Interviewer: The target is an S100 protein, with this sequence: MPTDLEKALDSLIDVFHKYSLEKGNYHAIYRDDLRKLLTKECPHYTKNKDADTWFKELDVNADNAVNFEEYLVLVIKVGLAAHKESHKE

The starting design is a 92-residue minibinder: SEEEREAYIRDLRIILGIIRIHVANLARYLRREKRAGRVSPSLWKLLELLEESLAEMESEGHLDRSPELRRMHRSIADFIRALIREAERANQ

Computed backbone of the complex, before any changes:
Amino acid sequence: MPTDLEKALDSLIDVFHKYSLEKGNYHAIYRDDLRKLLTKECPHYTKNKDADTWFKELDVNADNAVNFEEYLVLVIKVGLAAHKESHKE
Amino acid sequence: SEEEREAYIRDLRIILGIIRIHVANLARYLRREKRAGRVSPSLWKLLELLEESLAEMESEGHLDRSPELRRMHRSIADFIRALIREAERANQ
């Protein structure tokens, strides 16, 4: 039976692959696809910034796409935001 | 309630687990770049972003509810600092 962490990772990988396209030898999320990801998968916790601002912050190597390592930064930030909101109750 | 507290701790453990896995991946990247003779600026930036997330967790008091989470957080922070020092030496 998979652990809670393993289940979370599987879901995060599925989301990444849903929005990513080929870029050379790896997959990456382009600006318009990141906008779709933010709007469809985590709108509540990412609405504090517009999609272009998110893209600029995540595209650390400035190659105009968000690779998996950069995507994980978004996941961590969203997770912390979601957690902060949930503990208010 | 006890259920809310348990869910709170579980969520933070998952987030720290994701950060730890991410740092382990970056450590593998660092080893490859060292063998290639240079460490990229993007690796530094990713390590800094992870440090910022850990600092946010500490400053917001998320760790105060669990000694386990505090230990995990400290272990990850120490690992990131070690990687940053290693990357600095590789570029000197």

Where do they meet?

Designer: At a mostly helical site. The binder's first helix lies across target Leu5, Leu72, Ile76 and Leu80, reaching target His83 and His87 at one end and Glu69 at the other. Its second helix covers target Val60 and forms a salt bridge with target Lys84. Every structure and change in binding here is predicted, not measured.

Interviewer: The first round is Glu56Tyr, in the binder's second helix. Should it be considered a gain-of-binding variant?

Designer: No, the predicted effect is neutral. Glutamate only grazes target Leu80 and Lys84, while tyrosine rests against that leucine, apparently to little benefit. The starting design remains the template, meaning the best design so far, on which each swap is made and judged.

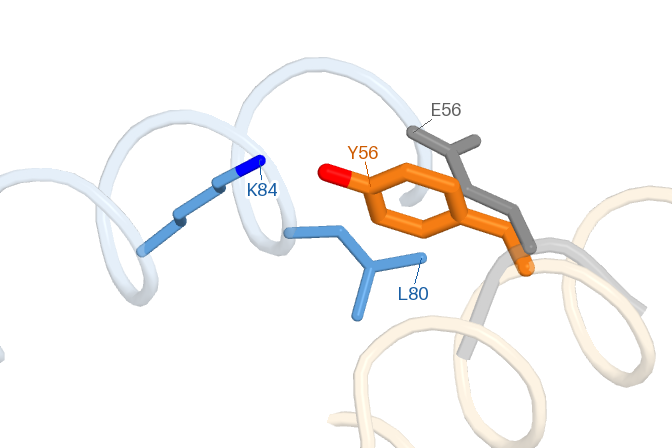
Glu56Tyr beside target Leu80 and Lys84, with the old side chain gray, the new one orange and target residues blue. Only one of the repeated predictions is pictured each time, with dashes for its possible hydrogen bonds; the description keeps to bonds found in a majority of the models.

Interviewer: Does His22Leu, in the first helix, reduce the binder's affinity?

Designer: No, it raises predicted affinity and enters the template. Histidine lies against target Glu69 and Leu72 and hydrogen-bonds to the Glu69 backbone. Leucine keeps both neighbors without that bond, while binder Leu49 slips off target Val73. This largely hydrophobic spot seems to value a nonpolar side chain above the hydrogen bond.

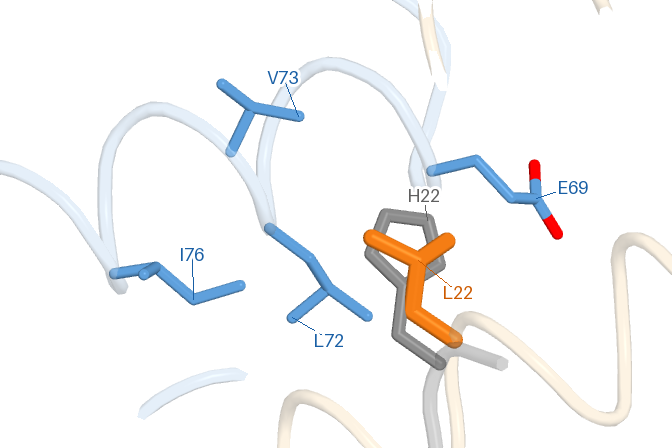
His22Leu with target Glu69, Leu72, Val73 and Ile76.

Interviewer: Say what Ile18Met, one turn earlier, does to the interaction.

Designer: It loosens the modelled interaction, so isoleucine stays. The side chain's contact shifts from target Ile76 to Val75. Binder Leu49 regains target Val73, but binder Ile21 loses target Leu9. Flexible methionine may fill this space less snugly than branched isoleucine.

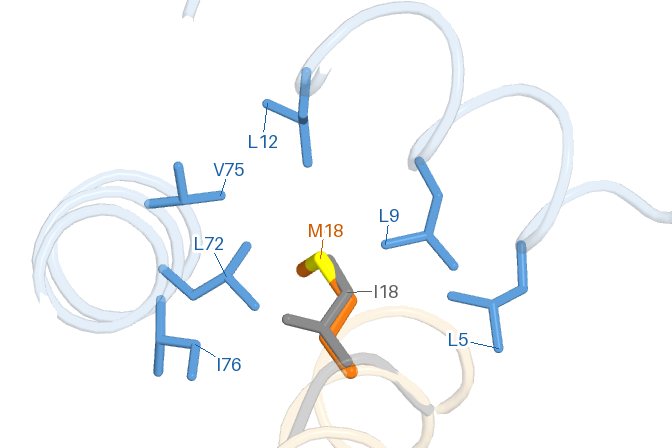
Ile18Met among target Leu5, Leu9, Leu12, Leu72, Val75 and Ile76.

Interviewer: Will the target be bound less tightly after Tyr29Arg, late in the first helix?

Designer: No, more tightly, by prediction, and the swap is kept. Tyrosine leans on target Glu69 and hydrogen-bonds to it. Arginine forms a salt bridge instead, and binder Leu46 also reaches that glutamate. Pairing opposite charges is the likely benefit.

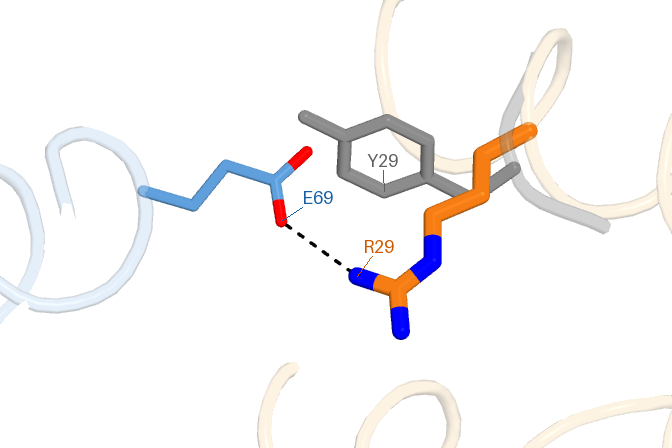
Tyr29Arg with target Glu69.

Interviewer: If we introduced Arg10Asn, early in that helix, should we expect the binder to improve?

Designer: No, expect no meaningful change. Arginine rests against target Asp4, and asparagine hydrogen-bonds to it. Meanwhile binder Ile21 and Leu46 lose target Leu5 and Glu69 respectively, perhaps offsetting the new bond. Arginine stays.

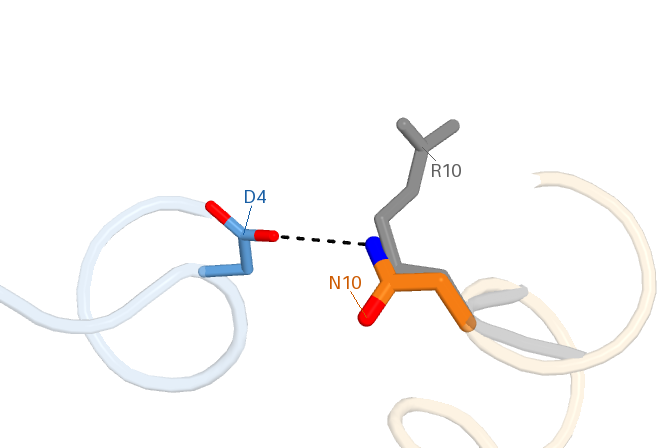
Arg10Asn with target Asp4.

Interviewer: Does Ser42Tyr, in the second helix, count as a gain of binding?

Designer: No, computed binding is about the same, so serine remains. Tyrosine keeps serine's contacts with target loop residues Val60 and Asn61, reaches target Glu70, and hydrogen-bonds to target Asn67 and Glu69. Binder Ile21 and Leu46 lose the same partners as in the previous round. A richer local network need not improve the whole interface.

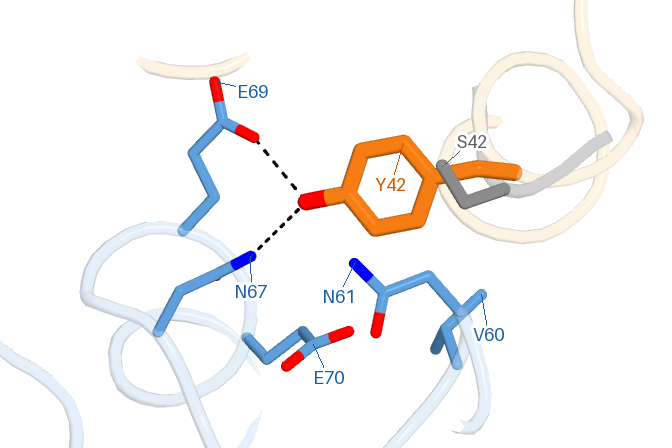
Ser42Tyr with target Val60, Asn61, Asn67, Glu69 and Glu70.

Interviewer: Does Ile19Leu, midway along the first helix, reduce affinity?

Designer: No, it leaves predicted affinity as is. Both side chains sit against target Ile76, and their matching size and hydrophobicity probably make them interchangeable here. The template keeps isoleucine.

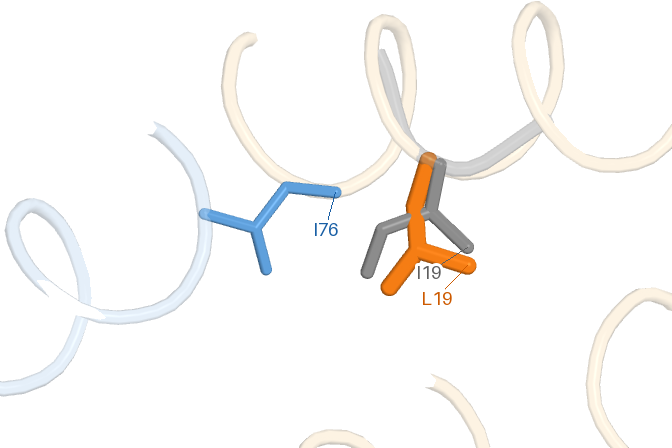
Ile19Leu with target Ile76.

Interviewer: Say what Tyr8Glu, near the start of that helix, does to the interaction.

Designer: Nothing notable; the modelled interaction holds. Glutamate touches target His83 and His87, as tyrosine does, and adds a hydrogen bond to the latter. Competition from water may make that bond worth little. The swap is not kept.

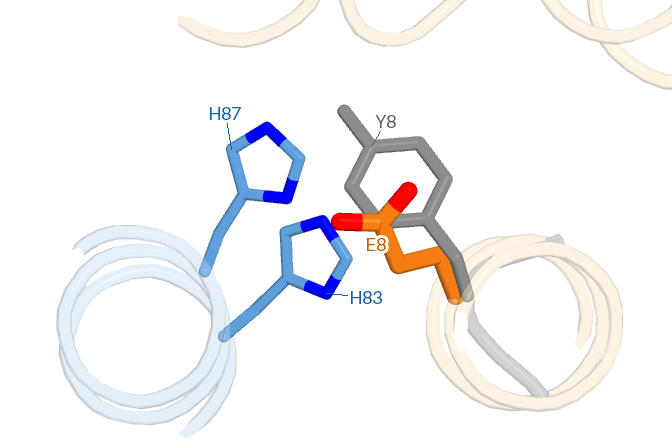
Tyr8Glu with target His83 and His87.

Interviewer: Will the target be held less tightly after Leu49Tyr, in the second helix?

Designer: No, about equally tightly in the prediction. Leucine merely brushes target Val60 and Val73, whereas the larger tyrosine settles against target Val73 and Lys77. The contacts don't explain why this brings no gain. Leucine stays.

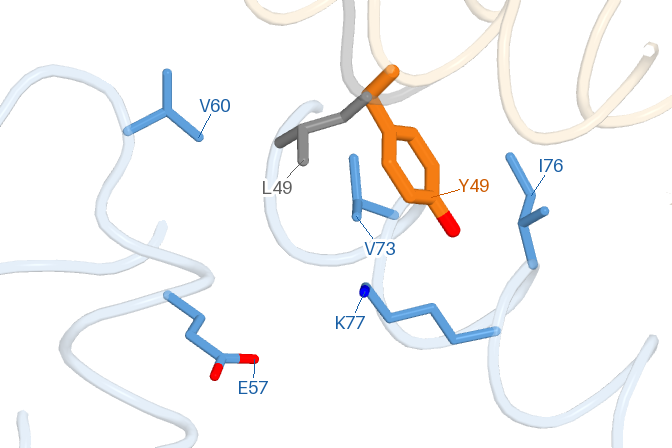
Leu49Tyr with target Glu57, Val60, Val73, Ile76 and Lys77.

Interviewer: If we introduced Leu22Lys, back in the first helix, should we expect improvement?

Designer: No, expect a steep decline. Leucine nestles against target Glu69 and Leu72, but with lysine the binder cannot be placed reliably, so there are no new contacts to interpret. Burying a charge beside hydrophobic residues plausibly costs more than the nearby glutamate could repay. The template retains leucine.

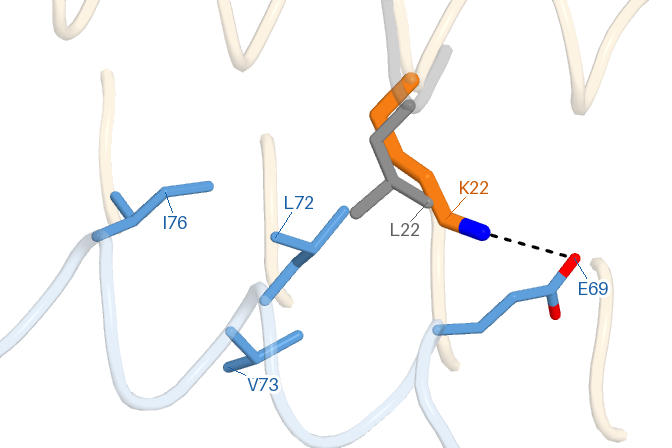
Leu22Lys with target Glu69, Leu72, Val73 and Ile76.

Interviewer: Should Tyr8Ala be considered a gain-of-binding variant?

Designer: Yes, it is predicted to gain binding, and it joins the template. Tyrosine touches target His83 and His87, alanine only the latter. Binder Ile21 and Leu46 also lose target Leu5 and Glu69, so contacts don't explain the gain. Alanine may stabilize the helix, or fit more easily than either tyrosine or glutamate.

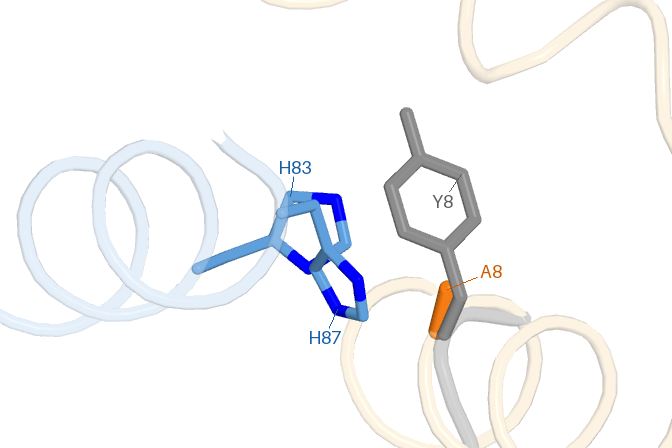
Tyr8Ala with target His83 and His87.

Interviewer: Do Lys45Ala, Ser53Asn and Glu60Gln, together in the second helix, reduce affinity?

Designer: Yes, they reduce predicted affinity, and none is kept. Alanine gives up most of lysine's contact with target Val60. Asparagine rests on target Ile76, where serine only skims Ile76 and Leu80. Glutamine still touches target Lys84 but trades glutamate's salt bridge with it for a hydrogen bond to the backbone of target Leu80, a residue that binder Glu56 now contacts too. Losing the bridge could matter, but this round cannot separate the swaps.

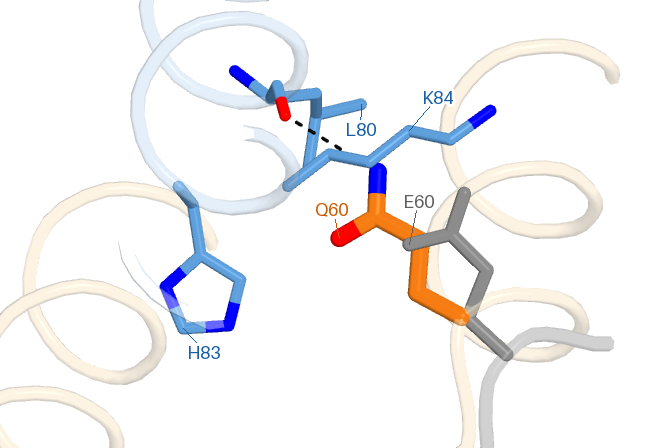
Glu60Gln with target Leu80, His83 and Lys84.

Interviewer: Say what Asn25Met, in the first helix, does to the interaction.

Designer: It tightens the modelled interaction and is carried forward. Asparagine hardly reaches target Glu69. Methionine lies against target Phe68, while binder Leu26 picks up target Glu69. A long nonpolar side chain probably suits the aromatic ring, extending the hydrophobic interface.

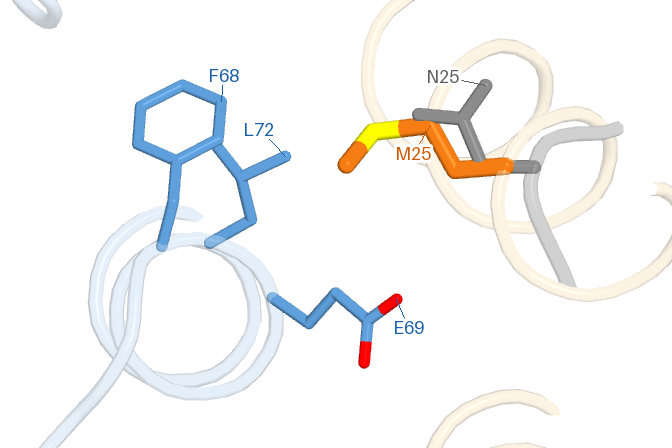
Asn25Met with target Phe68, Glu69 and Leu72.

Interviewer: Will the target be bound less tightly after His62Met, in the loop following the second helix?

Designer: No, it is expected to be bound about equally tightly. Histidine touches target His83; methionine adds target Leu80 and Lys84, and binder Ile21 regains target Leu5. The wider coverage apparently adds too little, and the template is unchanged.

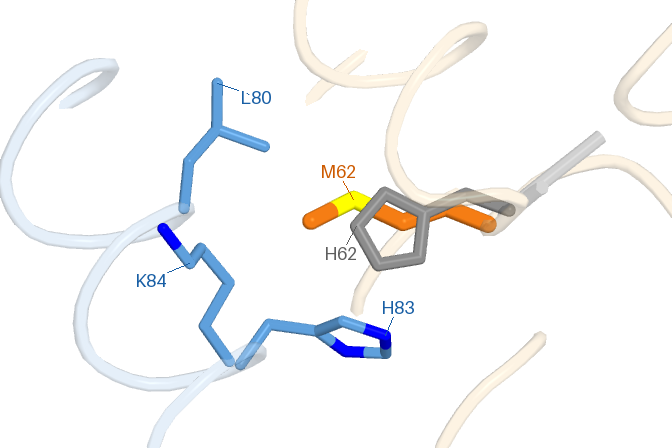
His62Met with target Leu80, His83 and Lys84.

Interviewer: If we introduced Trp44Arg, His62Met and Arg74Glu together, should we expect improvement?

Designer: Yes, improvement is expected, and all three enter the template. Methionine again spreads from target His83 to Leu80 and Lys84, and binder Ile21 recovers target Leu5. Binder positions 44 and 74, in the second and third helices, have no lasting target contact before or after. Since His62Met alone is neutral, one or both of the other swaps seem to matter, possibly in concert with it. The contacts don't show how, though an effect on the binder's own fold or surface is conceivable.

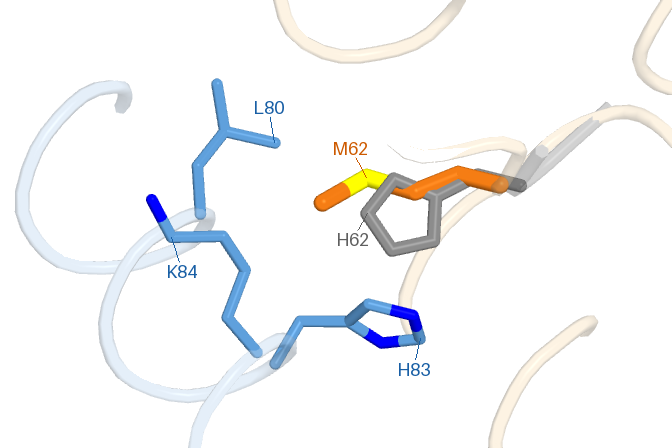
His62Met, one of this round's swaps, with target Leu80, His83 and Lys84.

Interviewer: Is Ile14Tyr, in the first helix, a gain-of-binding variant?

Designer: No, it is predicted to lose binding, so isoleucine stays. Isoleucine contacts target Asp4, and tyrosine adds target Leu5. However, binder Ile21 loses that leucine, and binder Glu60 sits less closely against target Lys84. The bulky ring may nudge the binder out of its seat.

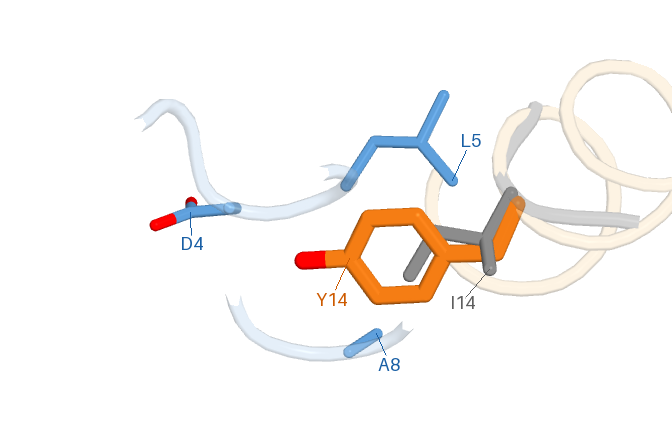
Ile14Tyr with target Asp4, Leu5 and Ala8.

Interviewer: Which design ranks best overall?

Designer: The one carrying Tyr8Ala, His22Leu, Asn25Met, Tyr29Arg, Trp44Arg, His62Met and Arg74Glu. Its predicted binding is far better than the starting design's, and its interface is modelled with confidence.

Its sequence is: SEEEREAAIRDLRIILGIIRILVAMLARRLRREKRAGRVSPSLRKLLELLEESLAEMESEGMLDRSPELRRMHESIADFIRALIREAERANQ

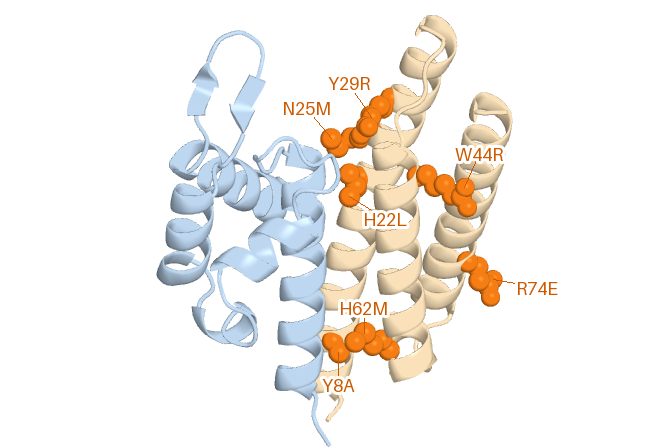
The whole final complex, with the target pale blue, the binder pale orange and side chains that differ from the start as orange spheres.

Interviewer: So what does this target want from a binder?

Designer: The predictions favor a hydrophobic stripe along the first helix: binder Ile15 on target Gly79 and Leu80, binder Ile18 and Ile19 on target Ile76, binder Ile21 on target Leu5 and Leu9, binder Leu22 on target Leu72, and binder Met25 on target Phe68. Leucine serves equally at position 19, and small alanine is preferred at position 8.

Around the stripe they favor complementary charges: binder Arg29 against target Glu69 and, less certainly, binder Glu60 against target Lys84. Binder Met57 and Met62 help cover target Leu80, although Met62 is favored only in the company of Arg44 and Glu74.

They argue most strongly against lysine at binder position 22, and also against methionine at 18, tyrosine at 14, and the combined swaps at 45, 53 and 60. Tyrosines at 42, 49 or 56 add contact without improving predicted binding, which suggests that matching the local shape and chemistry matters more than touching more of the target.